# Mutating a minibinder against the easA carrier domain

The starting design is an 86-residue minibinder that lays its first two helices against a mostly helical patch of its target, the carrier domain of the nonribosomal peptide synthetase easA from Emericella nidulans. All structures and binding effects described here are computed, and none has been measured.

Target sequence: ALSTETERRLARVWVAALNTSKEFGANAHFFRVGGDSVTAMRLVALARTAQPPILLSVSDVFKHPVLSDMANTIANSE

Starting design: RPRRPLTELERRDLREFFRHQRRNPNPGEDERGLRWMAEQRAAEYADPAERRRVRREFYEDIAADPEIMAVMSRAARRALRRLLAQ

The binder's Phe17, Trp36 and Met37 gather around target Met41. Charged pairs flank this nonpolar center: binder Asp13 with target Arg48, and binder Arg32 with target Asp36. Each trial mutates the best design so far, called the parent sequence.

1. What happens with E16K and F17H? Binder Glu16 hydrogen-bonds to the backbone of target Val58 and Ser59, while Phe17 rests on target Ser37, Val38 and Met41. The calculation disfavors the pair and finds no reliable binding pose. Lysine cannot accept hydrogen bonds as a carboxylate does, and histidine is more polar than phenylalanine, so either could be responsible.

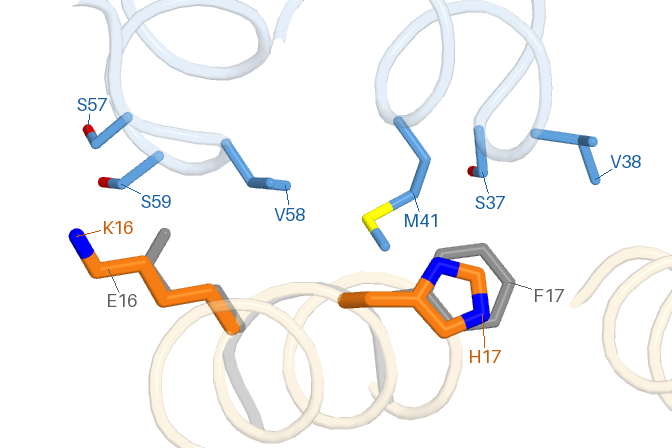
E16K and F17H overlaid on the parent's pose near target Val38, Met41, Val58 and Ser59, with old side chains gray, new ones orange and target residues blue. In every panel, a dashed line is a polar contact in that particular model; the discussion ignores those that don't recur across predictions.

2. How do D13A and H20E fare? Besides its salt bridge to target Arg48, Asp13 touches target Met41 and Val58; His20 lies against target Phe62. The change is computed to be unfavorable, with an uncertain pose. Alanine cannot form the salt bridge, and glutamate is probably a poor partner for an aromatic ring.

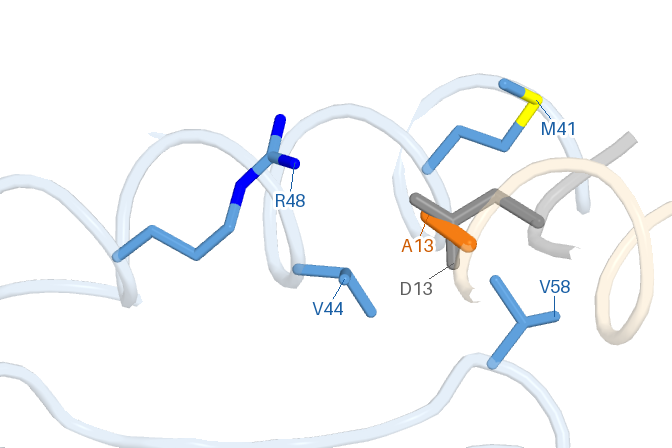
D13A with target Met41, Arg48 and Val58.

3. What comes of L9F with R32A? Leu9 leans on target Arg48, and Arg32 pairs with target Asp36 while covering target Val38. This variant is disfavored by the calculation and cannot be placed with confidence. Alanine lacks both arginine's charge and its reach, though the bulkier residue at position 9 may also matter.

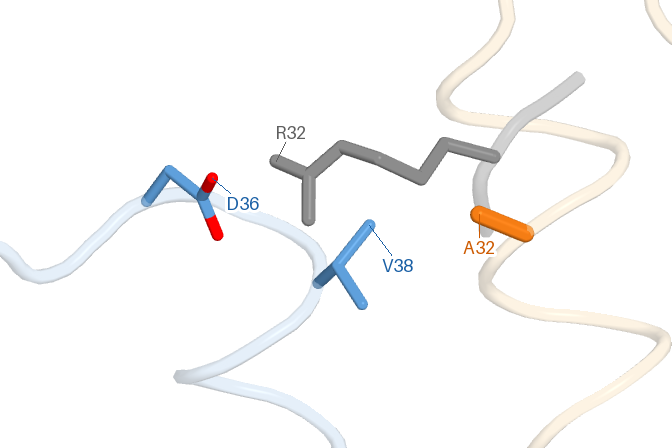
R32A with target Asp36 and Val38.

4. What do two tyrosines, D13Y and Q21Y, do? They replace the binder's salt bridge to target Arg48 and its hydrogen bond from Gln21 to target Ser37. The result is computed to be unfavorable, and no dependable pose emerges. The rings may be too large for these sites, and position 13 loses its charge.

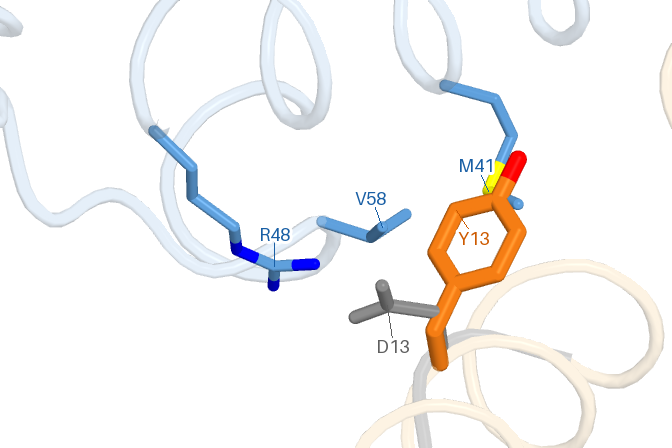
D13Y overlaid on the parent's pose beside target Met41, Arg48 and Val58.

5. What is the effect of M37Q and Q40R on the second helix? Binder Met37 touches target Met41, whereas Gln40 has no consistent partner. The calculation favors the pair, which enters the parent sequence. Gln37 still meets target Met41, Arg40 grazes target Ala45, and binder Asp13 loses its contact with Met41. These small shifts do not explain the gain or show which mutation supplies it.

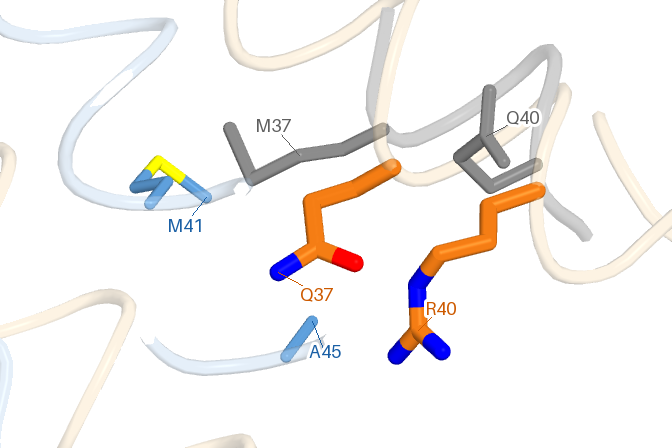
M37Q and Q40R with target Met41 and Ala45.

6. How does the design respond to H20R and R32L? His20 sits against target Phe62, and Arg32 contacts target Asp36 and Val38. The combination is strongly disfavored by the calculation, leaving the pose in doubt. Leucine cannot pair with aspartate, and a flexible arginine may fit Phe62 less well than a compact ring does.

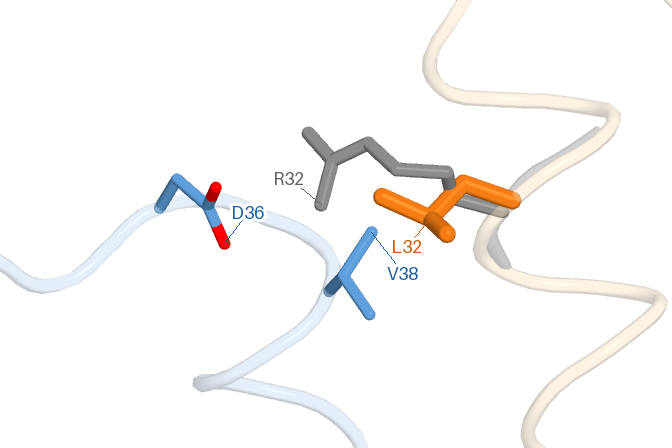
R32L overlaid on the parent's pose near target Asp36 and Val38.

7. What follows from E16Q, F17V, R32M and Q37A together? Glu16 holds the target backbone at Val58 and Ser59, and Arg32 bridges to target Asp36. Phe17 and Gln37 both touch target Met41. The set is computed to be highly unfavorable and yields no trustworthy pose. Two charges disappear and two side chains shrink, so the cost may be spread across the interface.

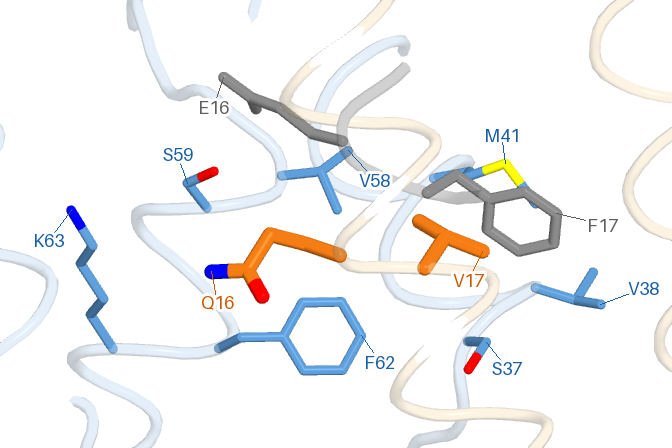
F17V and E16Q with target Met41, Val58, Ser59 and Phe62.

8. What about F17V paired with R32L? In the parent sequence, Phe17 lies on target Ser37 and Met41, and Arg32 on target Asp36 and Val38. The calculation disfavors this pair. Val17 touches target Met41, Val58 and Phe62, while Leu32 keeps Val38 but gives up the salt bridge. Binder Glu29 gains a hydrogen bond to the backbone of target Ser37, but Asp13 loses target Arg48 and Glu16 loses its bond to target Val58. The binder seems to shift, weakening polar anchors away from the mutations.

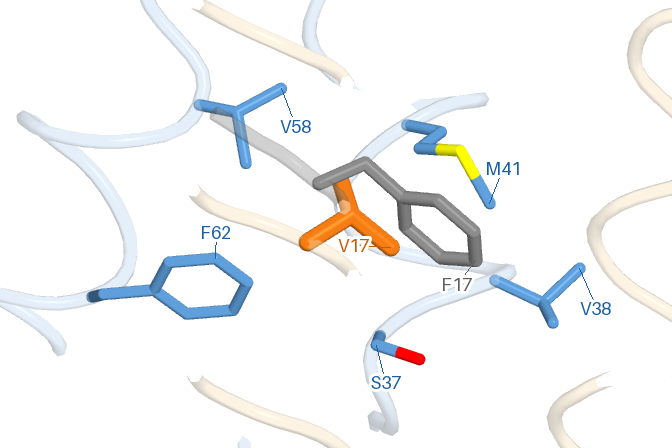
F17V with target Met41, Val58 and Phe62.

9. Where do D13Q, L14H, E16Y and R32S lead? Asp13 and Arg32 form the salt bridges to target Arg48 and Asp36, Glu16 bonds to the target backbone, and Leu14 only brushes target Met41. The variant is heavily disfavored by the calculation, with no clear pose. Removing three charged anchors at once is a likely cause.

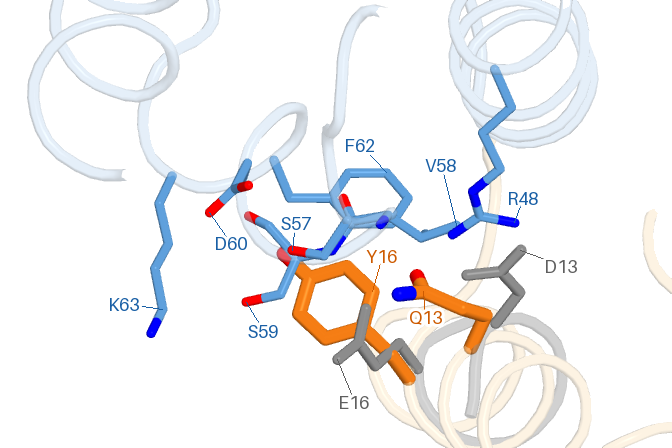
D13Q and E16Y overlaid on the parent's pose near target Arg48, Val58 and Ser59.

10. How do L14R and Q21F compare with the parent sequence? Leu14 is at the fringe of target Met41, and Gln21 hydrogen-bonds to target Ser37. They are computed to be very unfavorable, and the placement is unreliable. As with tyrosine, a ring may crowd position 21, or arginine may be out of place near the nonpolar methionine.

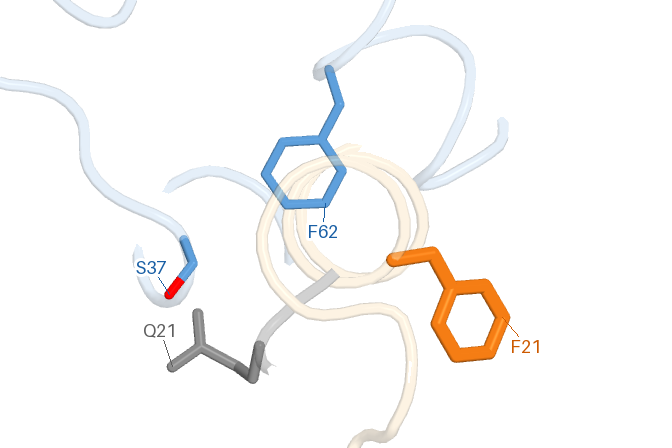
Q21F overlaid on the parent's pose beside target Ser37 and Phe62.

11. What do the tryptophans of F17W and R32W bring? Phe17 covers target Ser37 and Met41, while Arg32 reaches target Asp36 and Val38. The calculation strongly disfavors them and settles on no convincing pose. The larger rings may not fit, and position 32 again loses its positive charge.

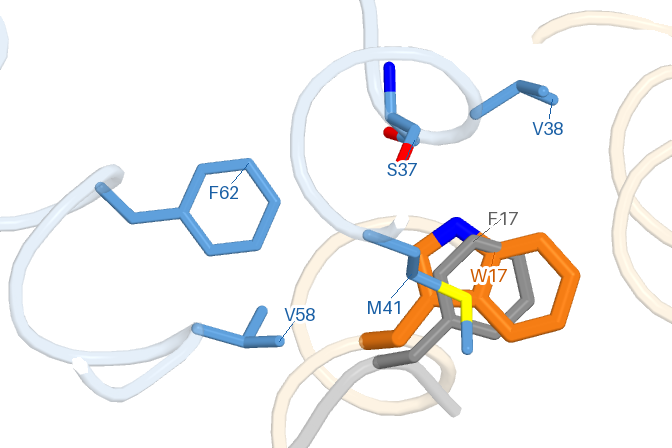
F17W with target Ser37, Val38, Met41 and Phe62.

12. What results from Q21L and W36F? Gln21 hydrogen-bonds to target Ser37, and binder Trp36 spans target Met41, Arg42 and Ala45. The pair is computed to be favorable and is carried forward. Leu21 now nestles against Ser37, while Phe36 keeps Met41 and Arg42 but no longer reaches Ala45. Leucine may supply packing without an aromatic ring's bulk, although neither mutation is tested alone.

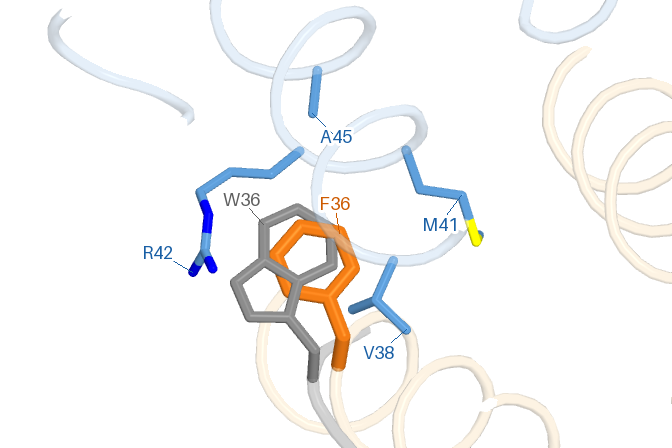
W36F with target Met41, Arg42 and Ala45.

13. What do R53A and A64R do on the third helix? Neither original residue has a lasting contact with the target. The calculation disfavors the change. The replacements also stay clear of the target, while binder Arg32 loses its contact with target Val38. Any effect is presumably indirect, and the contacts offer little explanation.

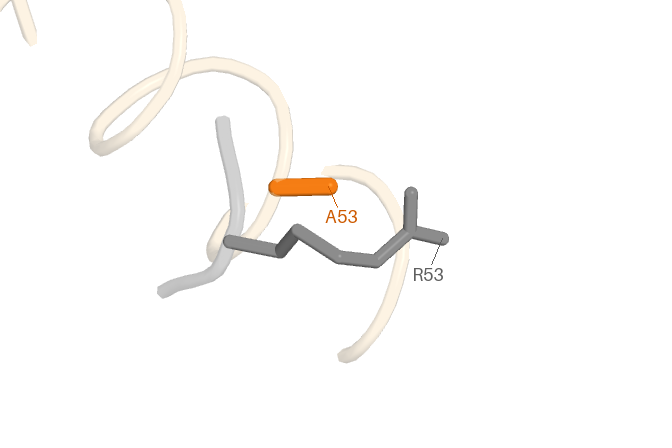
R53A, with no target residue near enough to draw.

14. How does the set L14I, N24H, F36W and R53A perform? Leu14 skims target Met41, Phe36 rests on target Met41 and Arg42, and Asn24 and Arg53 have no regular target partner. It is favored by the calculation and becomes the parent sequence. The restored Trp36 reaches target Ala45 again, while Ile14, His24 and Ala53 make no stable contact. The broader ring may help, but the other three could contribute through the binder's fold.

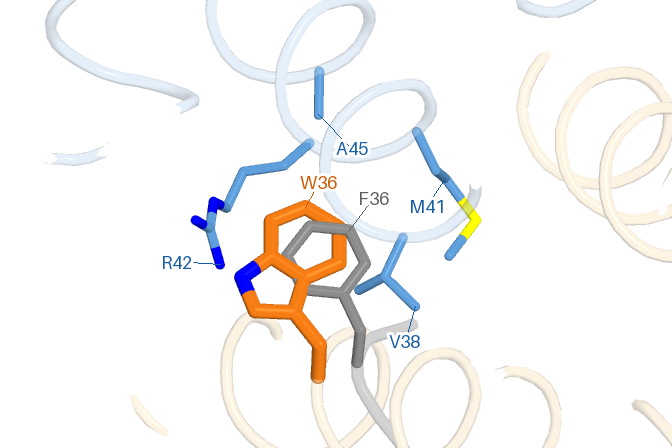
F36W with target Met41, Arg42 and Ala45.

15. What happens with R12E and L21A? Binder Arg12 lies near the like-charged target Arg48, and Leu21 presses on target Ser37. The outcome is computed to be markedly unfavorable. Neither new residue holds a target contact, so reversing the charge creates no salt bridge. Binder Asp13 gains a hydrogen bond to the backbone of target Val58, and His20 gains one to target Ser37. However, Glu16 loses both backbone bonds and Glu29 no longer rests on target Asp36, suggesting that the binder has slipped.

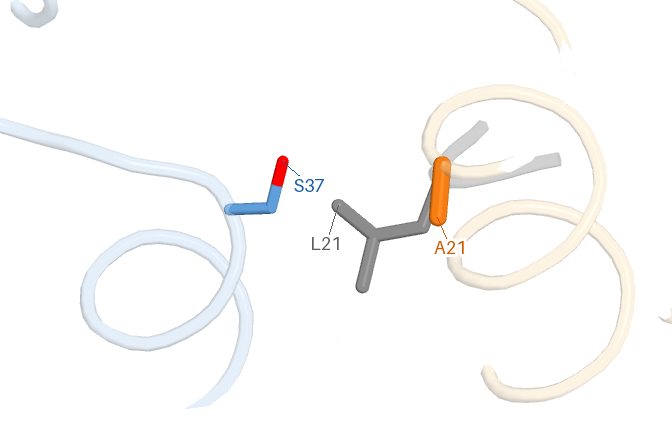
L21A with target Ser37.

16. What comes of L9R, R12A, H20F and R51Y? Leu9 touches target Arg48, Arg12 sits near it, His20 meets target Phe62, and Arg51 has no steady partner. The calculation strongly disfavors the set, and the pose is unresolved. Arginine at position 9 could repel Arg48, but the four effects cannot be separated.

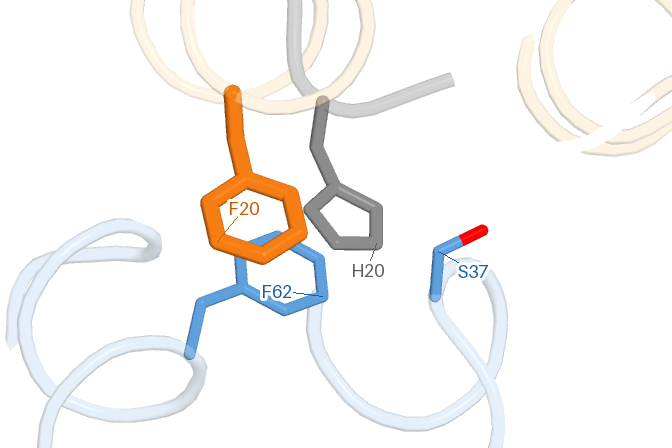
H20F with target Ser37 and Phe62.

17. How do E16L and R40N turn out? Glu16 bonds to the backbone of target Val58 and Ser59, while Arg40 lightly touches target Ala45. The pair is computed to be highly unfavorable, without a credible pose. Leucine's side chain cannot make those hydrogen bonds, which probably matters more than the marginal contact at position 40.

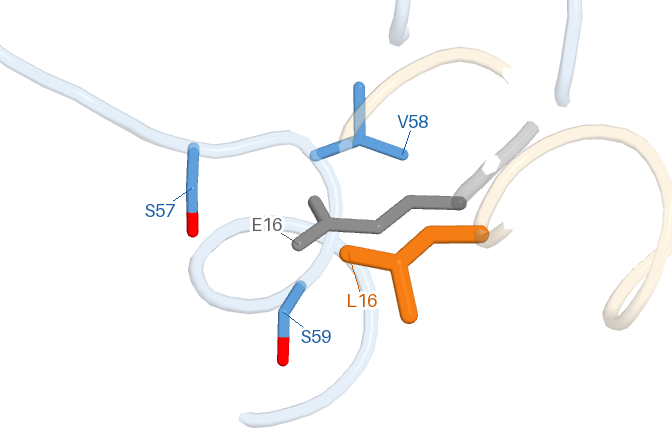
E16L with target Ser57, Val58 and Ser59.

The best design comes from trial 14 and carries L14I, Q21L, N24H, M37Q, Q40R and R53A. The calculation strongly favors it over the start and models its interface with confidence.

Final sequence: RPRRPLTELERRDIREFFRHLRRHPNPGEDERGLRWQAERRAAEYADPAERRAVRREFYEDIAADPEIMAVMSRAARRALRRLLAQ

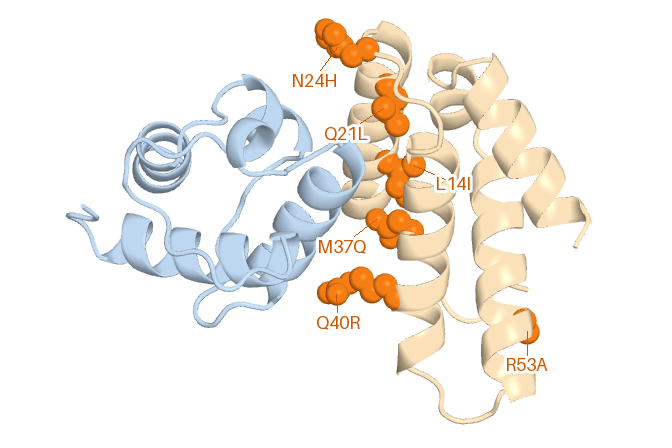
The final complex, with the target pale blue, the binder pale orange and side chains that differ from the start as orange spheres.

The predictions favor a binder that covers target Val38 and Met41 with aromatic side chains, Phe17 and Trp36, and has Gln37 alongside. Around this center they favor three charged anchors: Asp13 for target Arg48, Glu16 for the backbone of target Val58 and Ser59, and Arg32 for target Asp36. At the edges, the preferred design sets Leu9 against target Arg48, His20 against target Phe62, and a medium-sized Leu21 and hydrogen-bonding Glu29 against target Ser37.

The calculations argue against removing the anchors' charges, replacing Phe17 or His20, and putting an aromatic ring or alanine at position 21. Every trial combines mutations, so each of these preferences remains an inference.